Side-chain replacements in an antibody Fv against a DUF2188 protein

The target was a DUF2188 domain-containing protein from Algoriphagus.

Target sequence: MSTKDISGDLKKKFMESIEFHKDHVHVVEMSEGWVIKREGSKKTIQTASSQEAAMKAIHELKNVSKVYVHPKVGDISIEKME

Starting Fv, with VH and VL each numbered sequentially: VH: QVQLQESGPGLVKPSETLSLTCTVSGGSISSSSYDWGWIRQPPGKGLEWIGSIHNSGSTYYNPSLKSRVTISVDTSKNQFSLKMNSMTAADTAVYYCARLNERANKKKKRLRVSDKDYWGQGTLVTVSS VL: QSALTQPPSVSGAPGQRVAISCTGSSASIGSSIVIHWYQQLPRTAPKLLIYGNSLRASGVPDRFSGSQSGTSASLVITGLQPEDEADYFCQSSNFNSSFSVFGTGTKVTVL

Modelled complex:
């Protein structure tokens, strides 16, 4: 039990702030193309035949601050929109 | 397996220049997509990023240290180095070299991220008369 | 340099949930800043734990999670284990600048 640290009030505050960022969009490479979805959503916004086409589609979306690009092989890249 | 090892003097006199080298084995600096960095930690205290370098020569420095820090890379020796001028007692710390989990491209506002990082074991540098 | 502020220490019994805050200015954390978290076991180098705000590094169990909201970020450990006793640091990475900022560090004690 915590006896010397920041109170349970701060602990509770940060637990309640843990949530999905709806302004973050994920672009995921799949076997048949690229899938575009918002973070935390199970709904696919759309699909695209290439990463370039996916990024073009994302530039037409509202309220996007960051794009996470998940290739099938290799590391993730994060792009700041604007 | 990529391994990093710091080398250099453990004792530096005030006002002198610290020179550290990081030797990379089990992997190649010239083929890496990620930045190589220097981080320090005063005893019992937190971490401070000093700076980083990509194998292309692009460098990034902590603004509070930039005036006295130089980071360089020698791909033929598979090494990268730190020089820090005008050392004081406040610079006493464990110095780590690392292959960072990120590569920044500030022109494109893009950050490539990796699920792994690699660190040396650290070397204590004491600044004392 | 302006540091990200973390509580100096937190503690919990095995199996409990603990949270570590990381608070800074909009220049340090803000909506455009990417947060990483590191675990540092005694007398060892730090090791990446969480990257890109919420992604787990290689080999990190799912009882570790990260998030960011406003000028704060949080690391949560559920099902606290004795091996989680370590120092934890947040780090902000900025797209627009050549520098990175570490938090002040938090010691997690397992009772």
């Amino acid at each position: 039990m915590s006896t010397k640290d920041i109170s349970g009030d701060l602990k509770k505050k940060f637990m309640e702030s843990i949530e999905f960022h709806k302004d973050h969009v994920h672009v995921v490479e799949m076997s048949e193309g690229w899938v575009i979805k918002r973070e935390g959503s199970k709904k696919t916004i759309q699909t695209a035949s290439s990463q370039e086409a996916a990024m073009k589609a994302i530039h037409e979306l509202k309220n996007v601050s960051k794009v996470y690009v998940h290739p099938k092989v290799g590391d993730i890249s994060i792009e700041k929109m604007e | 397996q990529v391994q990093l090892q710091e080398s250099g003097p453990g004792l530096v006199k005030p006002s002198e220049t610290l020179s550290l080298t990081c030797t990379v084995s089990g992997g190649s600096i010239s083929s890496s997509s990620y930045d190589w960095g220097w981080i320090r930690q005063p005893p019992g205290k937190g971490l401070e990023w000093i700076g980083s370098i990509h194998n292309s020569g692009s460098t990034y420095y902590n603004p509070s240290l930039k005036s006295r820090v130089t980071i360089s890379v020698d791909t033929s020796k598979n090494q990268f180095s730190l020089k820090m001028n005008s050392m004081t007692a406040a610079d006493t710390a464990v110095y780590y070299c690392a292959r960072l989990n990120e590569r920044a491209n500030k022109k494109k506002k893009r950050l490539r991220v990796s699920d792994k990082d690699y660190w040396g074991q650290g070397t204590l540098v004491t600044v004392s008369s | 340099q302006s540091a990200l502020t973390q509580p100096p220490s937190v503690s919990g019994a095995p199996g409990q949930r603990v949270a570590i805050s990381c608070t800074g200015s909009s220049a340090s954390i803000g909506s455009s800043i990417v947060i990483h978290w590191y675990q540092q076991l005694p007398r060892t180098a730090p090791k990446l734990l969480i990257y890109g705000n919420s992604l787990r590094a290689s080999g990190v169990p799912d009882r570790f999670s990260g998030s960011q909201s406003g000028t704060s970020a949080s690391l949560v450990i559920t099902g606290l284990q004795p091996e989680d006793e370590a120092d934890y640091f947040c780090q902000s990475s900025n797209f627009n600048s050549s520098f990175s900022v570490f938090g002040t560090g938090t010691k997690v004690t397992v009772l």

All structures, and all verdicts on whether a replacement helped, hurt or left binding unchanged, were computed rather than measured.

The first mutant carried VH L111I in CDR-H3, where Leu111 formed a main-chain hydrogen bond with target Ile78. It outperformed the starting design in silico and became the best design so far. Ile111 kept the bond while the pose shifted: VH Arg103 gained a salt bridge to target Asp75, VH Asp115 no longer lay near that like charge, and VL Leu55 met target His70, although VL Ile33 lost a backbone hydrogen bond to target Lys66. Beta-branched isoleucine favors an extended backbone, which may have suited pairing with the target strand.

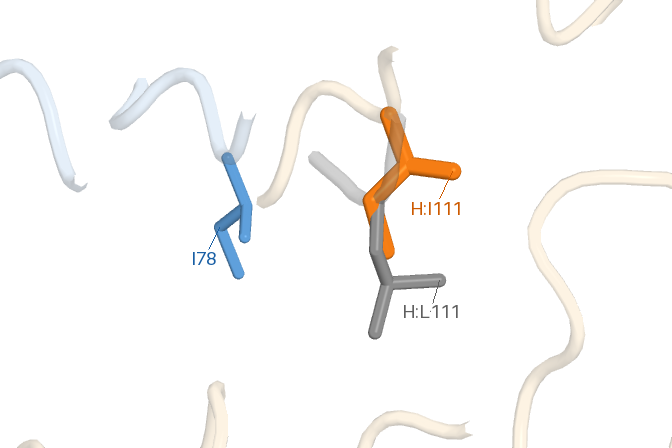
VH L111I beside target Ile78, with the old side chain in gray, the new one in orange and the target in blue. Dashes in these pictures mark polar contacts in a single prediction; some don't hold up in repeat predictions, and the text doesn't count them.

The next mutant combined VH K109E in CDR-H3 with VL Y51D in the framework. VH Lys109 had paired its backbone with target Lys80 and rested against target Glu82, while VL Tyr51 grazed target Ile76. By the model, this mutant was far less likely to bind, and no reliable complex emerged. A carboxylate near target Glu82 or beside the hydrophobic Ile76 could have been unfavorable, but the two effects could not be separated.

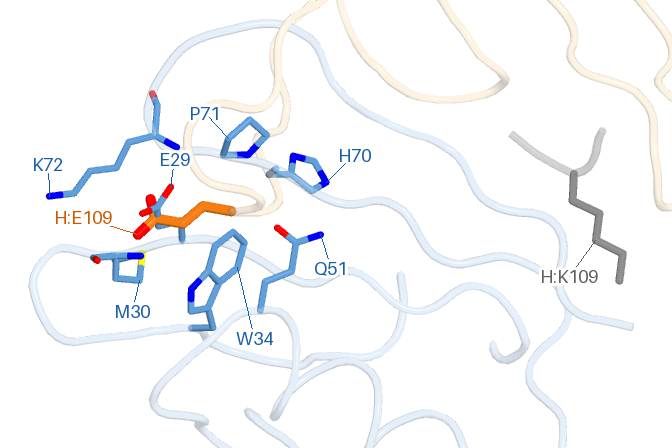
VH K109E overlaid on the earlier pose, with target residues including Trp34, His70 and Lys72.

VL G52L added a side chain in CDR-L2, where the glycine backbone had hydrogen-bonded to target Tyr68. The mutant underperformed severely in silico and could not be placed on the target with confidence. Leucine probably needed more room than this close backbone approach allowed.

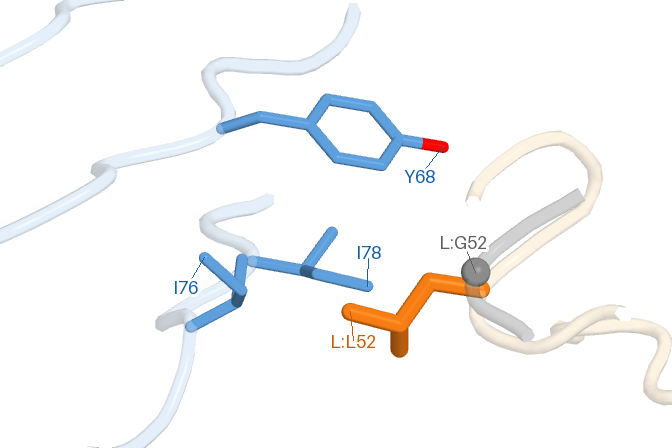
VL G52L overlaid on the earlier pose, with target Tyr68, Ile76 and Ile78.

VH K109N was then tried together with VL S31P in CDR-L1. The lysine had contacted target Lys80 and Glu82, and the serine had made a backbone hydrogen bond to target Lys66. The model rated this mutant more likely to bind, and both replacements joined VH L111I in the best design so far. Both backbone bonds survived, and VH Asn109 lay against target Lys80, although the VH Arg103 salt bridge and the contact of VL Leu55 with target His70 disappeared. Removing a positive charge beside target Lys80 may have helped, as may stiffening CDR-L1 with proline; neither could be credited alone.

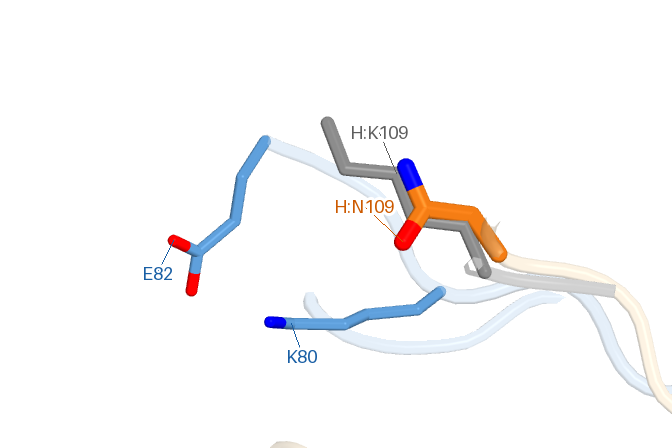
VH K109N with target Lys80 and Glu82.

In CDR-L3, VL F95A removed a ring that had nestled against target Lys66, Ile78, Glu79 and Lys80. Binding became far less likely, by the model, which found no dependable pose. The ring presumably covered the isoleucine and the aliphatic parts of its charged neighbors, a surface too broad for a methyl group.

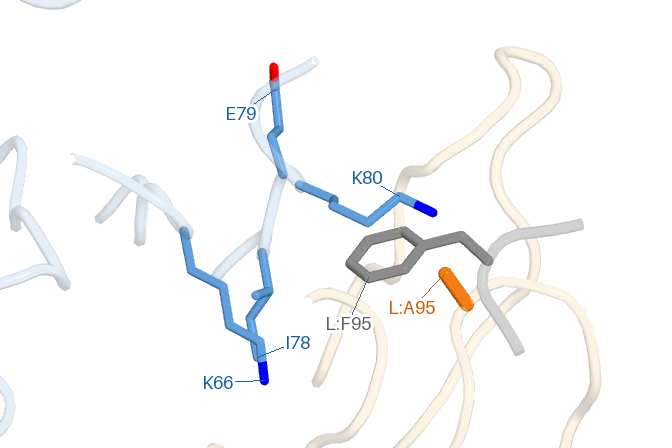
VL F95A with target Lys66, Ile78, Glu79 and Lys80.

Another mutant paired VH V113M in CDR-H3 with VL N53W in CDR-L2. The valine had shared a main-chain hydrogen bond with target Ile76 and packed against both Ile76 and Ile78; the asparagine had only brushed target Lys66 and Tyr68. In silico, the pair underperformed the best design so far. VH Met113 kept the bond and the Ile78 contact but stopped packing against Ile76, while VL Trp53 reached target His21 and His24. In the shifted pose, target Asp75 lost its hydrogen bond from VH Tyr34 and regained VH Arg103, and VL Arg17 touched target Met15. Either larger side chain might have displaced the Fv from a better fit.

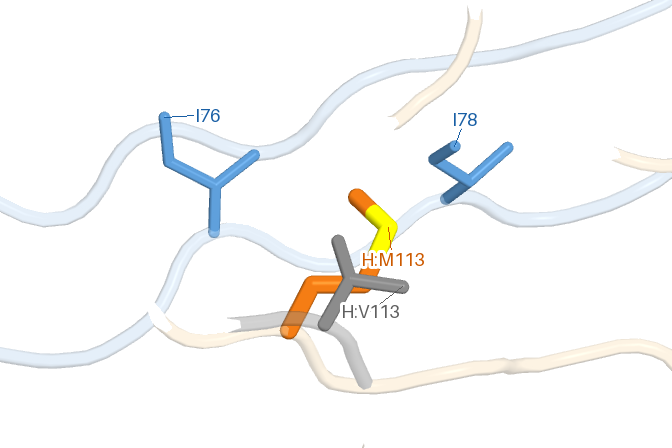
VH V113M with target Ile76 and Ile78.

VH S114H changed a CDR-H3 serine that made only glancing contact with target Asp75. This mutant was less likely to bind, by the model. VH His114 pressed against Asp75 and hydrogen-bonded to it, but the pose moved and VH Tyr34 lost its own bond to that aspartate. VL Ile33 gained a backbone bond to target Lys66, and VL Asn53 met target His24. Accommodating the ring apparently cost more than the new contacts returned.

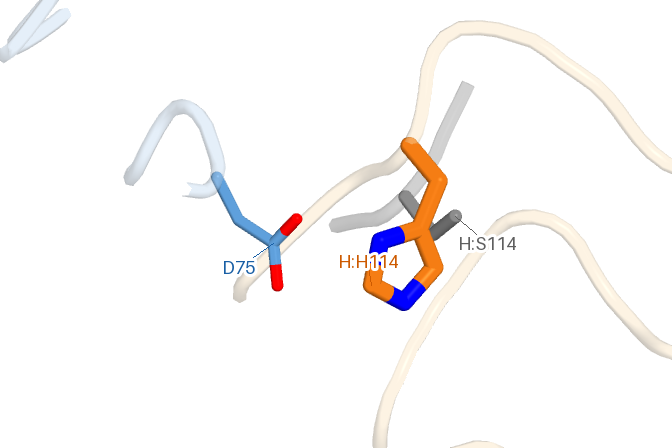
VH S114H with target Asp75.

VH S114D put an aspartate in place of the same serine at the edge of target Asp75. It underperformed by a wide margin in silico, leaving no trustworthy structure. Repulsion between neighboring carboxylates was the likely cause.

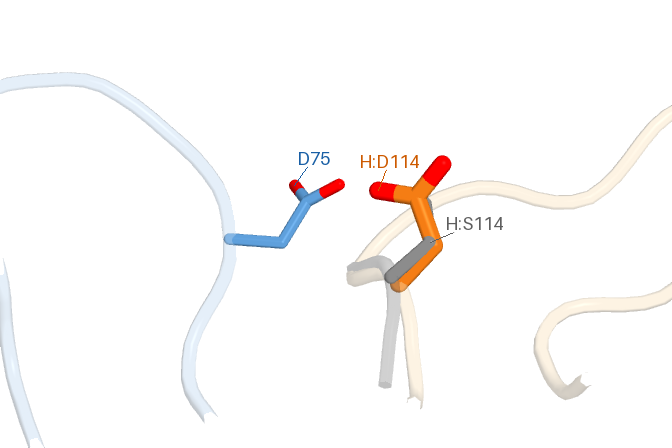
VH S114D overlaid on the earlier pose, with target Asp75.

VH S114A instead removed that serine's hydroxyl near target Asp75. The model found the mutant about as likely to bind as the best design so far, and the serine was retained. Alanine also just skimmed Asp75, while VH Arg103 regained its salt bridge and VH Arg110 lost contact with target Ser77. The hydroxyl thus seemed dispensable, provided the side chain stayed small and uncharged.

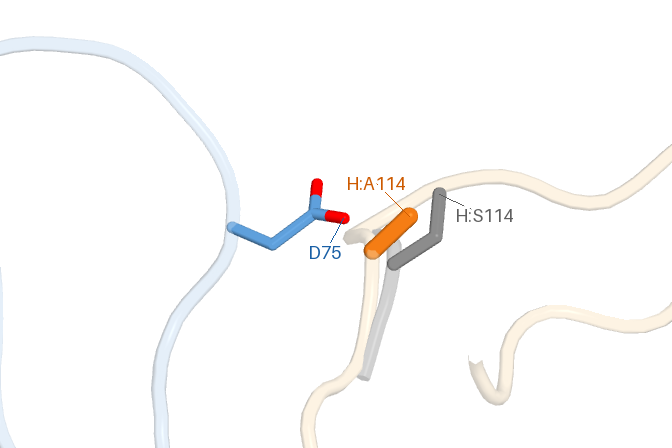
VH S114A with target Asp75.

VH N109Y and VL S32T, the latter in CDR-L1, together altered two partners of target Lys80. The asparagine had paired with its backbone and leaned against it, and the serine had hydrogen-bonded to it. The result was much less likely to bind, by the model, with no well-defined pose. Added bulk may have crowded the lysine, though either replacement could have been responsible.

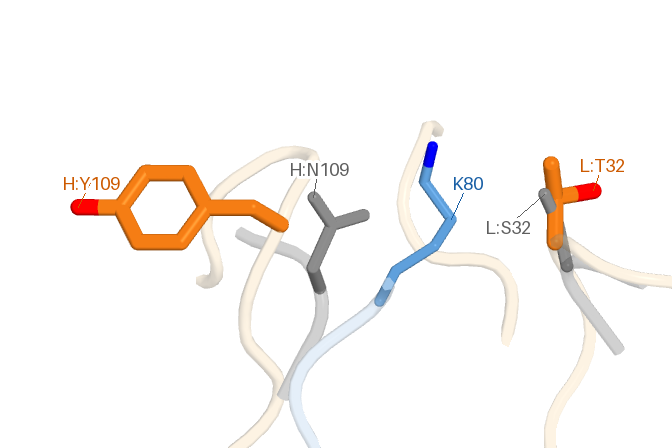
VH N109Y and VL S32T with target Lys80.

VH N109K and VH I111L restored the starting residues at the positions paired with target Lys80 and Ile78, leaving VL S31P as the only difference from the starting design. This mutant greatly underperformed the best design so far in silico and gave no convincing complex. The proline was evidently insufficient without the two VH replacements. Both restored residues had made the same backbone bonds earlier, so the contacts did not explain the size of the loss.

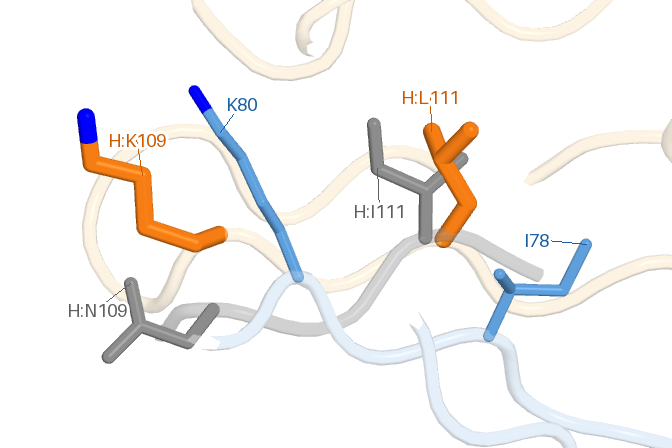
VH N109K and VH I111L with target Ile78 and Lys80.

VL G52L was next combined with VL R56Y, also in CDR-L2. The glycine had bonded to target Tyr68, while the arginine had hydrogen-bonded to the backbone of target Lys11, paired main chains with Lys13 and lain against Met15. The model judged binding far less likely and could not settle on a pose. Because G52L had been very damaging alone, the result revealed little about R56Y.

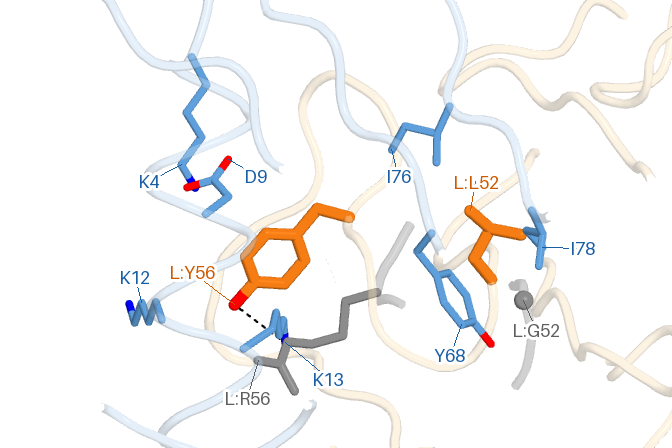
VL G52L and VL R56Y with target residues including Lys13, Tyr68, Ile76 and Ile78.

VL N53K introduced a positive charge where the asparagine had lightly touched target Lys66 and Tyr68. In silico it underperformed heavily, and its placement was uncertain. The new lysine was probably repelled by target Lys66, and its length may also have been hard to fit.

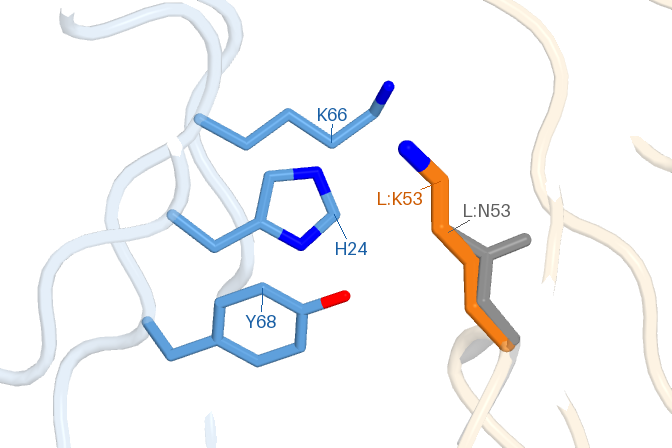
VL N53K overlaid on the earlier pose, with target His24, Lys66 and Tyr68.

VL G52I placed a beta-branched residue at the glycine whose backbone bonded to target Tyr68. By the model, the mutant was much less likely to bind, and no credible arrangement was found. As with leucine, the site seemed either to lack space or to require a backbone conformation best suited to glycine.

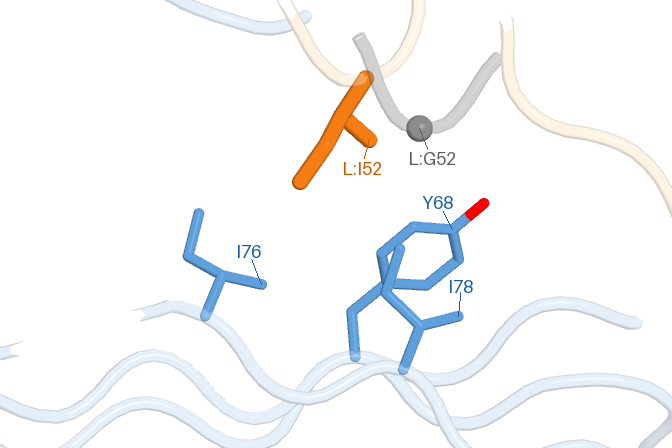
VL G52I with target Tyr68, Ile76 and Ile78.

VL N53D exchanged the amide that brushed target Lys66 and Tyr68 for a carboxylate of similar size. It far outperformed the best design so far in silico and was kept. VL Asp53 formed a salt bridge with target Lys66 and settled against His24. The backbone bond to Lys66 passed from VL Pro31 to VL Ile33, VL Tyr51 packed against target Ile76, and VH Arg103 again bridged to target Asp75, while VH Arg110 left target Ser77. The opposite outcomes with lysine and aspartate pointed to charge complementarity as the main reason.

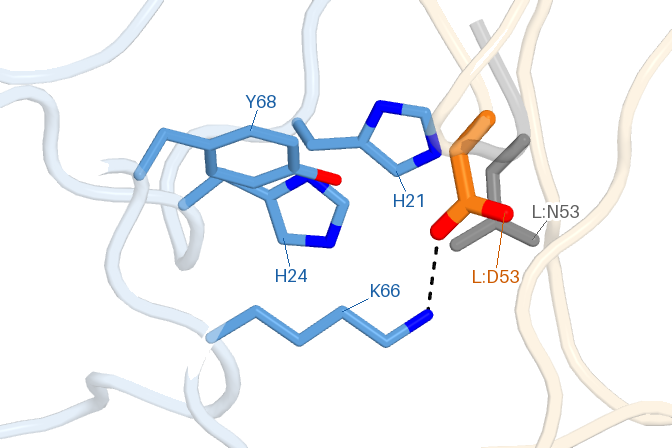
VL N53D with target His21, His24, Lys66 and Tyr68.

The best design overall therefore carried VH K109N and L111I with VL S31P and N53D. It was far more likely to bind than the starting design, by the model, and its interface was predicted with confidence.

Final sequences: VH: QVQLQESGPGLVKPSETLSLTCTVSGGSISSSSYDWGWIRQPPGKGLEWIGSIHNSGSTYYNPSLKSRVTISVDTSKNQFSLKMNSMTAADTAVYYCARLNERANKKKNRIRVSDKDYWGQGTLVTVSS VL: QSALTQPPSVSGAPGQRVAISCTGSSASIGPSIVIHWYQQLPRTAPKLLIYGDSLRASGVPDRFSGSQSGTSASLVITGLQPEDEADYFCQSSNFNSSFSVFGTGTKVTVL

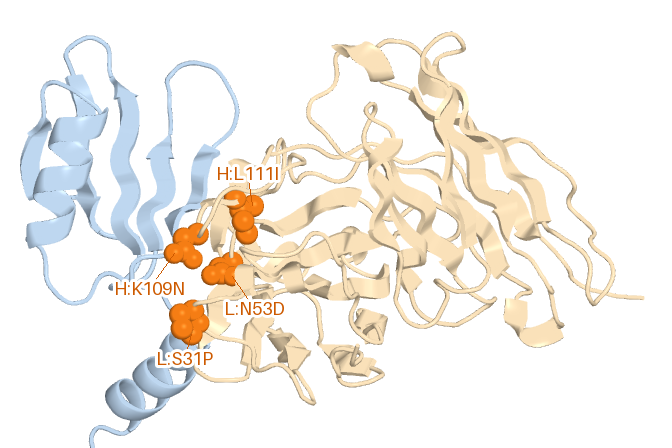
The whole final complex, with the target in pale blue, the Fv in pale orange and the side chains that differ from the start as orange spheres.

The predictions favored a binder that laid CDR-H3 along the target strand, with VH residues 109, 111 and 113 pairing their backbones with target Lys80, Ile78 and Ile76. Isoleucine was preferred to leucine at VH 111. Asparagine at VH 109, valine at VH 113 and proline at VL 31 belonged to the best design, although those positions were only changed alongside others. Target Asp75 was met by VH Tyr34 and Arg103, but the arginine's salt bridge came and went without tracking the outcomes. Nearby, VH 114 was best kept small and neutral.

In VL, the predictions favored a large hydrophobic ring at 95 over target Ile78, glycine at 52 against target Tyr68, and a short acidic side chain at 53 facing target Lys66. They disfavored trimming VL Phe95, adding bulk at VL 52 or VH 114, and placing a like charge beside target Lys66 or Asp75.